The target was an HTH merR-type domain-containing protein from Enterococcus.

Target sequence: MKNDTVKQLLESDDLLVGISELSKVTGVSPRQIRYWEQKGYIESTGEKNGNRKFKLPMVIKVEIIKHFLDEGYTLTAAVEKAQKRQKNIHQAKLLLRGIVKEIQQIDDQYTVIHLDDFSNKDGFYLIRDNKTNQTTYQIIEEKTEITIDLIGKWFEISEK

Starting minibinder: SILSEPILTLRIIALTLKVVALNLLNRMDDDGDDEKKEKRKLAKELFNAAGAFDDPKEMVKEQKRKEEAAAAQ

Co-folded model of the target and the binder:
């Protein structure tokens, strides 16, 4: 439907967040974010006087650090793990710009996010039932029409 | 590859969708009423969809249960 706007933003260098937004989407406090920047673990792009912004690769790096902190690693170990993935982080915009193919609302009940798995045969689909808040995912052939009956079968299997 | 670490991959996808939504909301200043409504609706859809995947460990567990149940048939 309107995923062309999403693709255009993913292709641009304009995806920026401030410290407050970065904190909200990652759950890392602004104090921790500033500390990590001071230590050189992450970089911002703006001026120090309140224009501090973070590009998508650094936002992803913060999330990776948090992911490993949540798994019980020390901060130094979590940063090391994120740095080992740093060339993939630098290419994150290029890797992700084709990922969201379509976002659909079906019958005002289901949100379906169609993601590209880069295989040319299968698509990766994330599905939310907006009435029950249940979620699932499926990997199925790209040309498959996503219908209410098909989604129902997906959730029926998950209930077993 | 991305698929070798599914929990981390889902967190990154959800995070990216949230960042896109924030940037869409930040760009809604001088558009016409219909275009502004459409962009706001898209941003809300992205946030809702991304929030549904805030628990990727449970998503992976649920898919594994589905695969095990199907194999048991």
């Amino acid at each position: 439907m309107k995923n062309d706007t999403v693709k255009q933003l993913l292709e641009s260098d304009d995806l920026l967040v401030g410290i407050s937004e970065l904190s909200k989407v990652t759950g890392v406090s602004p104090r921790q974010i500033r500390y990590w920047e001071q230590k050189g673990y992450i970089e911002s792009t703006g001026e120090k006087n309140g224009n501090r912004k973070f590009k998508l690769p650094m936002v992803i790096k913060v999330e990776i650090i948090k992911h490993f902190l949540d798994e019980g690693y020390t901060l130094t170990a979590a940063v090391e793990k994120a740095q080992k993935r740093q060339k993939n982080i630098h290419q994150a915009k290029l890797l992700l710009r084709g990922i969201v193919k379509e976002i659909q609302q079906i019958d005002d009940q289901y949100t379906v996010i169609h993601l590209d798995d880069f295989s040319n045969k299968d698509g990766f689909y994330l599905i939310r039932d907006n009435k029950t808040n249940q979620t699932t995912y499926q990997i199925i052939e790209e040309k498959t029409e996503i219908t209410i009956d098909l989604i129902g079968k997906w959730f029926e299997i998950s209930e077993k | 590859s991305i698929l070798s670490e599914p929990i981390l991959t889902l967190r990154i996808i959800a995070l990216t969708l949230k960042v896109v939504a924030l940037n869409l909301l930040n760009r809604m200043d001088d558009d016409g009423d219909d275009e502004k409504k459409e962009k706001r609706k898209l941003a809300k859809e992205l946030f809702n969809a991304a929030g549904a995947f805030d628990d990727p460990k449970e998503m992976v567990k649920e898919q594994k249960r589905k695969e095990e149940a199907a194999a048991a048939q």

All structures and binding effects described here were predicted by computation, not measured in a laboratory.

## Design 1: position 8

Introduced into the binder, phenylalanine in place of Leu8 lowered the predicted affinity, and the starting sequence remained the baseline. Leu8, in the first helix, had packed against the target's Ile64 and His67. The rigid ring may have fitted poorly there, but no reliable pose emerged to show it.

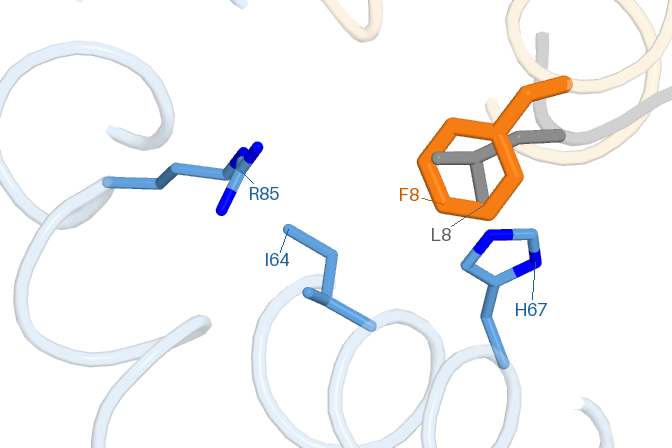
Phenylalanine (orange) in place of Leu8 (gray), with target residues Ile64, His67 and Arg85 (blue). Each close-up shows one of several predicted models, with close polar atoms joined by dashes; some don't hold up in repeat predictions, and the text doesn't count them.

## Design 2: position 11

With glycine in place of Arg11, the binder was predicted to outperform the baseline. This first-helix arginine had formed salt bridges with the target's Glu63 and Asp70 and a hydrogen bond to His67, whereas glycine only grazed Glu63. Arginine had also sat near the target's positive Lys66, so repulsion or crowding may have outweighed its bonds. Gly11 joined the baseline.

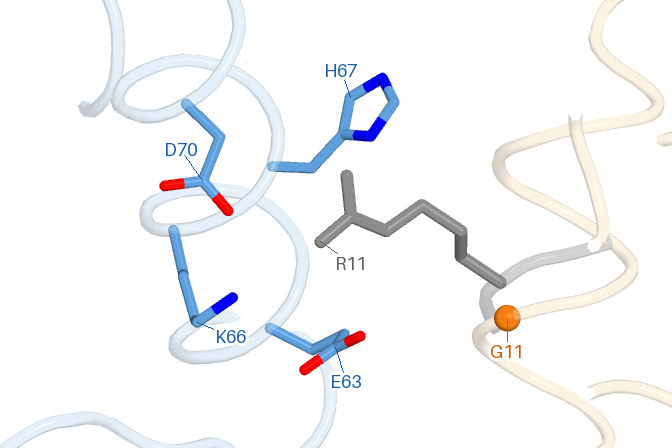
Glycine in place of Arg11, with target Glu63, Lys66, His67 and Asp70.

## Design 3: positions 2 and 8

Alanine in place of Ile2, with glutamine in place of Leu8, made predicted binding much weaker. Neither loop residue at position 2 touched the target consistently. Gln8 traded packing on the target's Ile64 and His67 for a hydrogen bond to its Arg85, which lost its salt bridge to binder Glu5. Lost hydrophobic packing was a plausible cause, though untested alone.

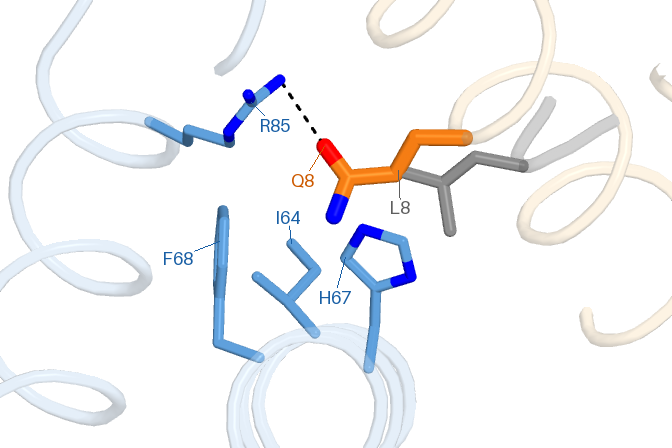
Glutamine in place of Leu8, with target Ile64, His67, Phe68 and Arg85.

## Design 4: positions 23 and 24

Arginine in place of Asn23 and lysine in place of Leu24 brought a large predicted regression. In the first helix, Asn23 had packed on the target's Leu15 and hydrogen-bonded to its Leu16 backbone, while Leu24 had met its Leu9. Long, charged side chains probably suited these leucines poorly, but the new pose was too uncertain to tell.

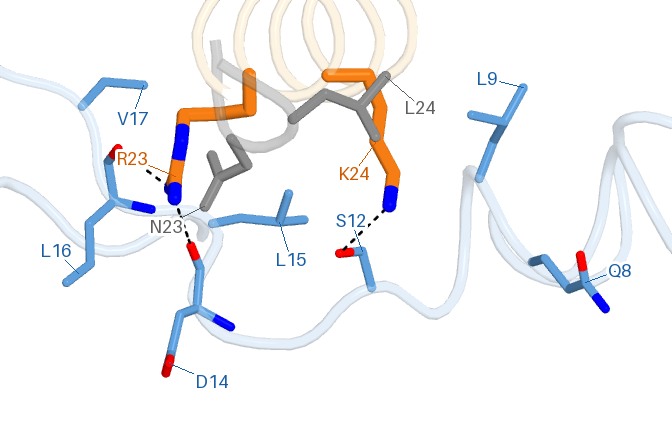
Arginine and lysine in place of Asn23 and Leu24, with target Leu9, Leu15 and Leu16.

## Design 5: position 52

Tyrosine in place of Ala52, in the second helix, compromised the modelled affinity. Alanine had brushed the target's Arg128 and Thr135, while tyrosine lay along its strand residues Thr135, Thr136 and Tyr137. The added contact did not explain the loss, although the ring's bulk may have hindered the helix from settling.

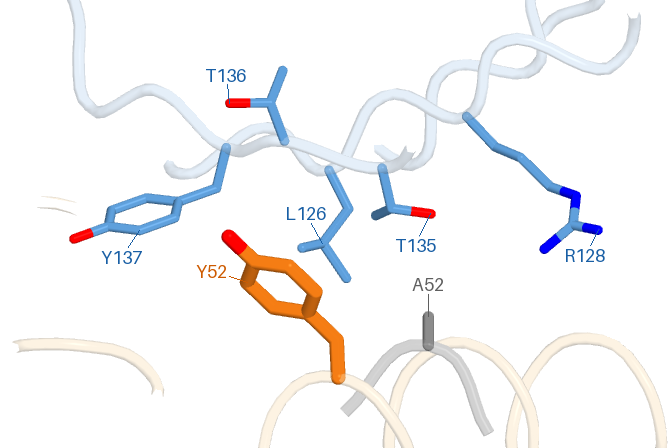
Tyrosine in place of Ala52, with target Arg128, Thr135, Thr136 and Tyr137.

## Design 6: positions 42 and 48

The form with asparagine in place of Leu42 and leucine in place of Asn48 performed worse than the baseline in the prediction. Leu42, in the second helix, had packed on the target's Lys2, Thr5 and Val6, but asparagine met only Met1. Position 48 skimmed the target's Arg128 either way. Losing a hydrophobic side chain at 42 may have mattered, but neither replacement was isolated.

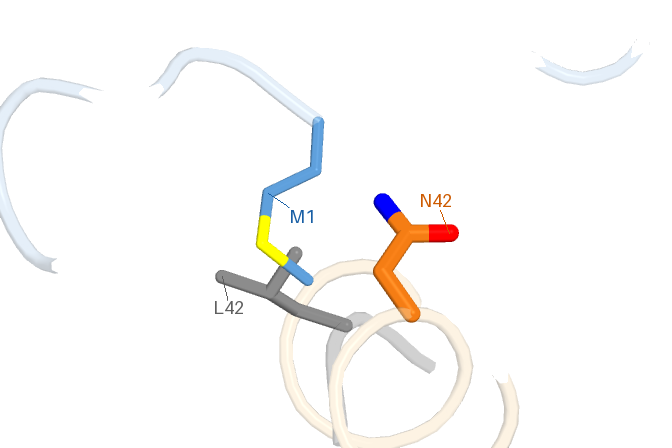
Asparagine in place of Leu42, with target Met1 and the old binder laid onto the new pose.

## Design 7: position 24

Valine in place of Leu24 weakened predicted binding sharply. Both residues packed on the target's Leu9, and contacts even appeared elsewhere, so the contacts left the drop unexplained. Valine is shorter and less favorable in a helix, and either property could have contributed.

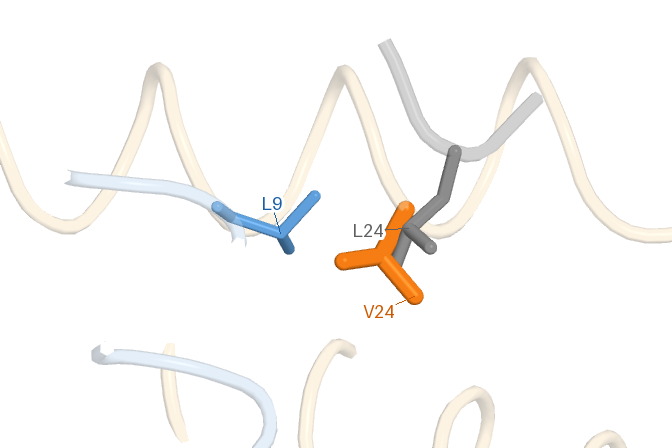
Valine in place of Leu24, with target Leu9.

## Design 8: positions 11 and 15

Serine in place of Gly11, together with valine in place of Leu15, was a predicted improvement. Serine packed on the target's Glu63, which glycine had hardly reached. Val15 kept leucine's contacts with the target's Val25, Val59 and Glu63 but left Ile60, while binder Ile7 gained the target's His67 and binder Val19 its Val59. The first helix may have seated more snugly, through either replacement or both. The pair entered the baseline.

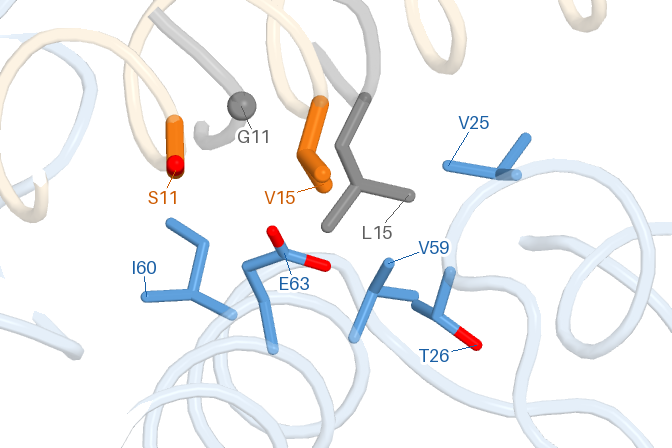
Serine and valine in place of Gly11 and Leu15, with target Val25, Val59, Ile60 and Glu63.

## Design 9: positions 18 and 56

Introduced together, arginine in place of Lys18 and methionine in place of Pro56 greatly improved the computed affinity. Arginine packed on the target's Val25 as lysine had. Proline, in the second helix, had made no lasting contact, whereas methionine reached the target's Phe124 and Leu126. Binder Ile2, Ile13 and Leu17 also gained the target's Leu95, Ile99 and Leu96, respectively, though a few other contacts lapsed.

Methionine's flexible, hydrophobic side chain made it the likelier contributor, but it was never tested alone. Both replacements were carried forward.

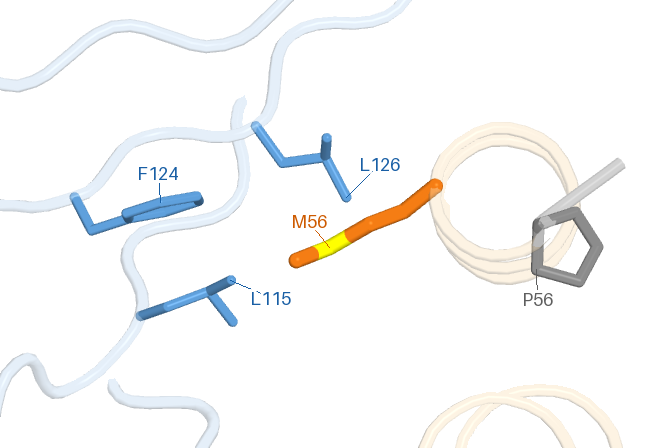
Methionine in place of Pro56, with target Leu115, Phe124 and Leu126.

## Design 10: positions 46 and 49

With lysine in place of Leu46 and aspartate in place of Ala49, the binder was predicted to fare far worse than the baseline. Leu46 had lightly touched the target's Val6 and Ile103, and Ala49 had packed on its Ile103 and Ile113. The pose shifted: Lys46 made a backbone hydrogen bond with the target's Arg128, Asp49 grazed its Lys24, and the newly gained contacts of binder Ile2, Ile13 and Leu17 vanished. This hydrophobic patch probably could not accommodate one or both charges.

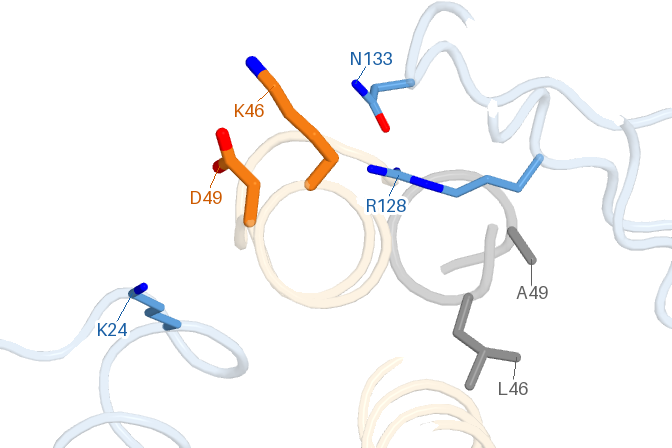
Lysine and aspartate in place of Leu46 and Ala49, with target Lys24 and Arg128 and the old binder laid onto the new pose.

## Design 11: positions 11 and 19

Threonine in place of Ser11 and leucine in place of Val19 made modelled binding weaker. Each kept its target partners: Glu63 for position 11, and Val17, Leu56 and Val59 for position 19. Elsewhere, some contacts formed, but binder Leu8, Val15 and Leu22 lost the target's His67, Val25 and Glu21, respectively. The extra bulk may have nudged the first helix aside.

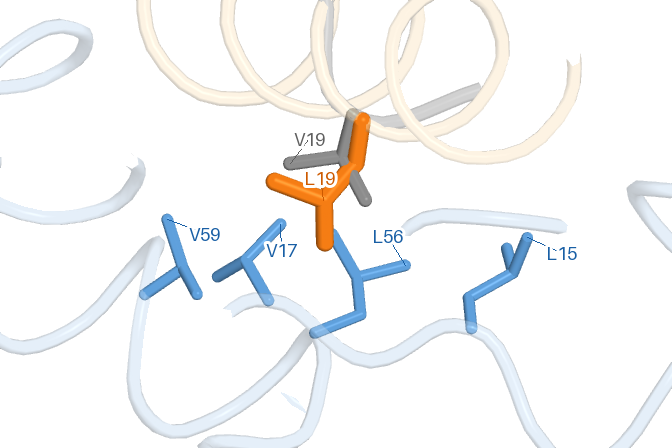
Leucine in place of Val19, with target Val17, Leu56 and Val59.

## Design 12: positions 5 and 48

Tyrosine in place of Glu5, with aspartate in place of Asn48, brought essentially no predicted change and was not kept. Loop residue 5 exchanged its salt bridge with the target's Arg85 for packing on Leu115 and Phe124 and a hydrogen bond to the Asp116 backbone. Asn48 had packed on the target's Thr111 and Asn130, whereas aspartate hydrogen-bonded to Gln105 and Asn130. Gains and losses may have cancelled.

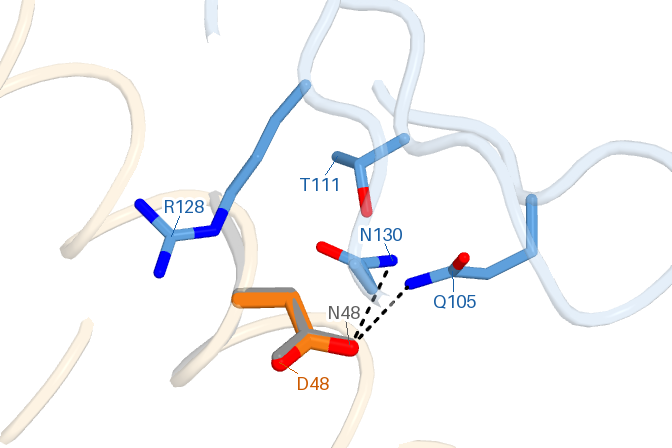
Aspartate in place of Asn48, with target Gln105, Thr111 and Asn130.

## Design 13: positions 22 and 49

Tyrosine in place of Leu22 and glycine in place of Ala49 conserved the predicted affinity, leaving the baseline unchanged. Tyrosine kept leucine's contact with the target's Glu21 and added Val25. Glycine gave up packing on the target's Ile103 and Ile113, merely brushing Thr111 and Ile113.

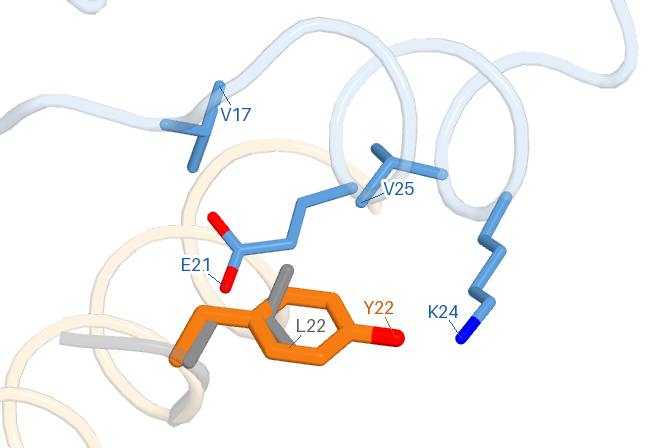
Tyrosine in place of Leu22, with target Glu21 and Val25.

## Design 14: position 18

The form with aspartate in place of Arg18 was computed to be on a par with the baseline, which kept arginine. Both residues packed on the target's Val25. Tolerance of a reversed charge suggested that arginine's charge mattered little, pointing again to Met56 as the probable source of their joint gain.

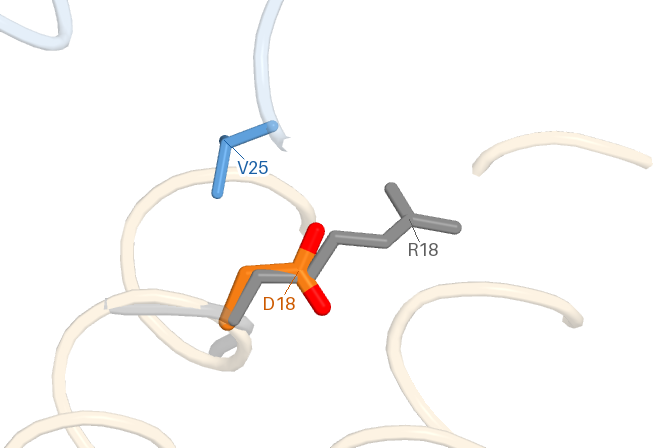
Aspartate in place of Arg18, with target Val25.

## Design 15: position 46

Valine in place of Leu46 made predicted binding no different, and leucine stayed. Leucine had only skimmed the target's Val6 and Ile103, and valine still skimmed Val6. Trimming so light a contact apparently cost little.

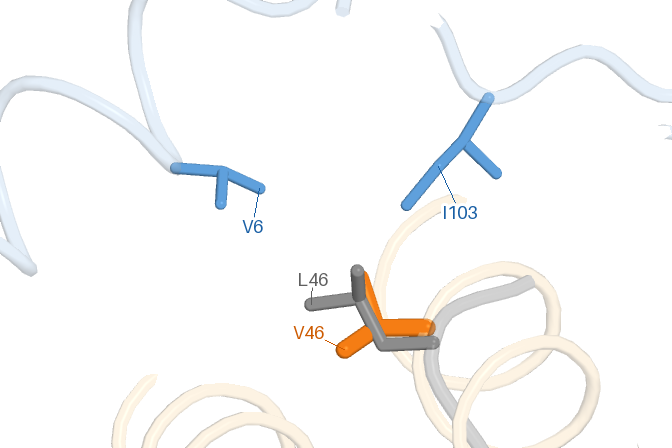
Valine in place of Leu46, with target Val6 and Ile103.

## Design 16: position 27

Glutamine in place of Arg27 produced no real predicted change and was set aside. Arginine, in the loop after the first helix, had packed on the target's Leu9 and hydrogen-bonded to its Asp14 backbone. Glutamine retained only a faint touch on Leu9, suggesting that these contacts were dispensable.

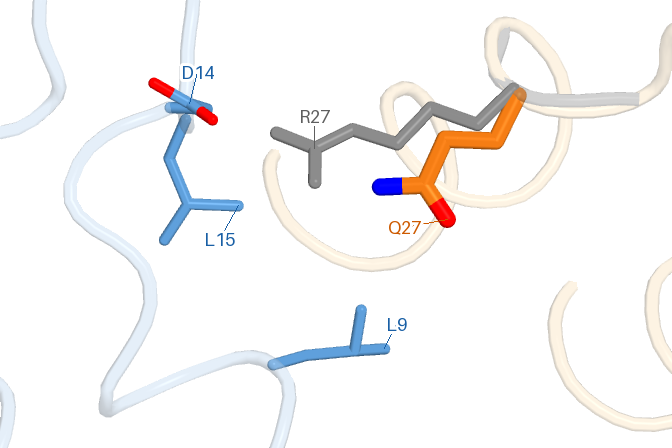
Glutamine in place of Arg27, with target Leu9 and Asp14.

## Design 17: position 55

Threonine in place of Asp55 preserved the modelled affinity and was not adopted. Threonine still packed on the target's Thr135 but lacked aspartate's hydrogen bond to it and salt bridge with Arg128. Such bonds compete with water, which may explain their small net value.

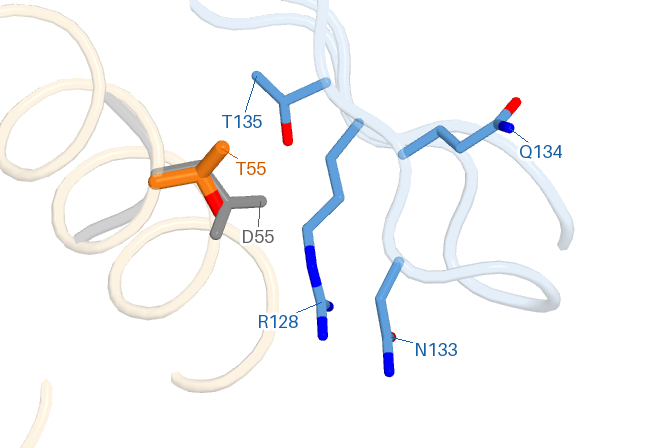
Threonine in place of Asp55, with target Arg128 and Thr135.

## Design 18: position 42

With methionine in place of Leu42, the binder performed about as well as the baseline in the prediction, and leucine remained. Packing moved from the target's Asn3 and Val6 to its Thr5. Unlike the earlier asparagine, methionine kept the position hydrophobic, which may have sufficed.

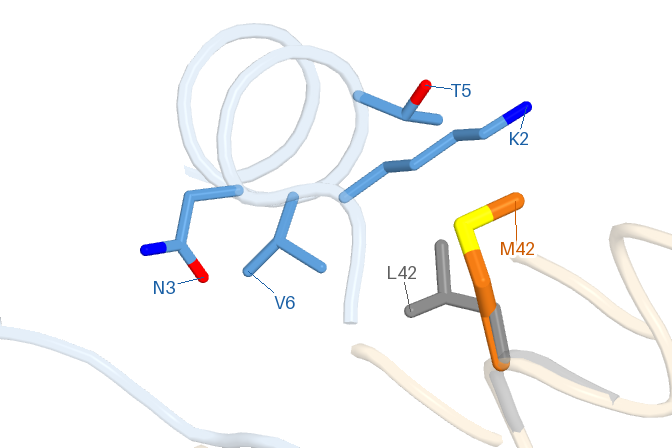
Methionine in place of Leu42, with target Asn3, Thr5 and Val6.

## Design 19: position 49

Glycine in place of Ala49, this time alone, left predicted binding much the same and was not retained. Packing on the target's Ile103 and Ile113 again faded to light touches on Thr111 and Ile113, and binder Ile13 lost the target's Ile99. Alanine's methyl group thus seemed inessential.

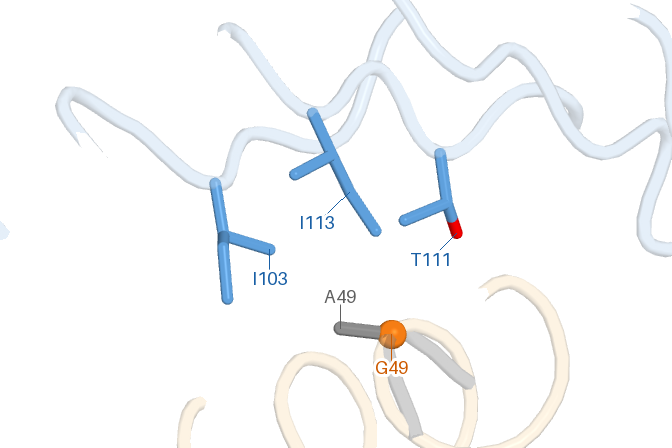
Glycine in place of Ala49, with target Ile103, Thr111 and Ile113.

## What the predictions favored

Design 9 was the best overall, with a confidently modelled interface and far stronger predicted binding than the start. It carried serine in place of Arg11, valine in place of Leu15, arginine in place of Lys18 and methionine in place of Pro56.

Final minibinder: SILSEPILTLSIIAVTLRVVALNLLNRMDDDGDDEKKEKRKLAKELFNAAGAFDDMKEMVKEQKRKEEAAAAQ

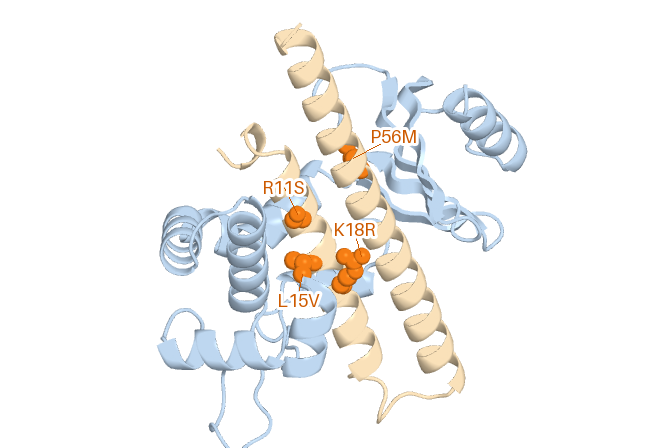
The final complex, with the target pale blue, the binder pale orange and side chains that differ from the start as orange spheres.

The predictions favored a largely hydrophobic interface built from two helices. In the first, they favored leucine at 8 against the target's Ile64 and His67, a small residue at 11 facing its Glu63, and compact valines at 15 and 19 against its Val25, Leu56 and Val59. Binder Asn23 met the target's Leu16 backbone, and position 24 preferred leucine against its Leu9. In the second helix, they favored hydrophobic side chains at 42 and 46, small residues at 49 and 52, and methionine at 56, which lay with binder Phe53 on the target's hydrophobic strands around Leu126.

Binder positions 18, 27 and 55 tolerated change, so their charges appeared optional. The predictions argued against aromatic rings at 8 and 52, arginine at 11 and valine at 24. On the evidence of paired replacements only, they also disfavored glutamine at 8, added bulk at 11 and 19, and charges at 23 and 24 or at 46 and 49, where the binder faced hydrophobic parts of the target.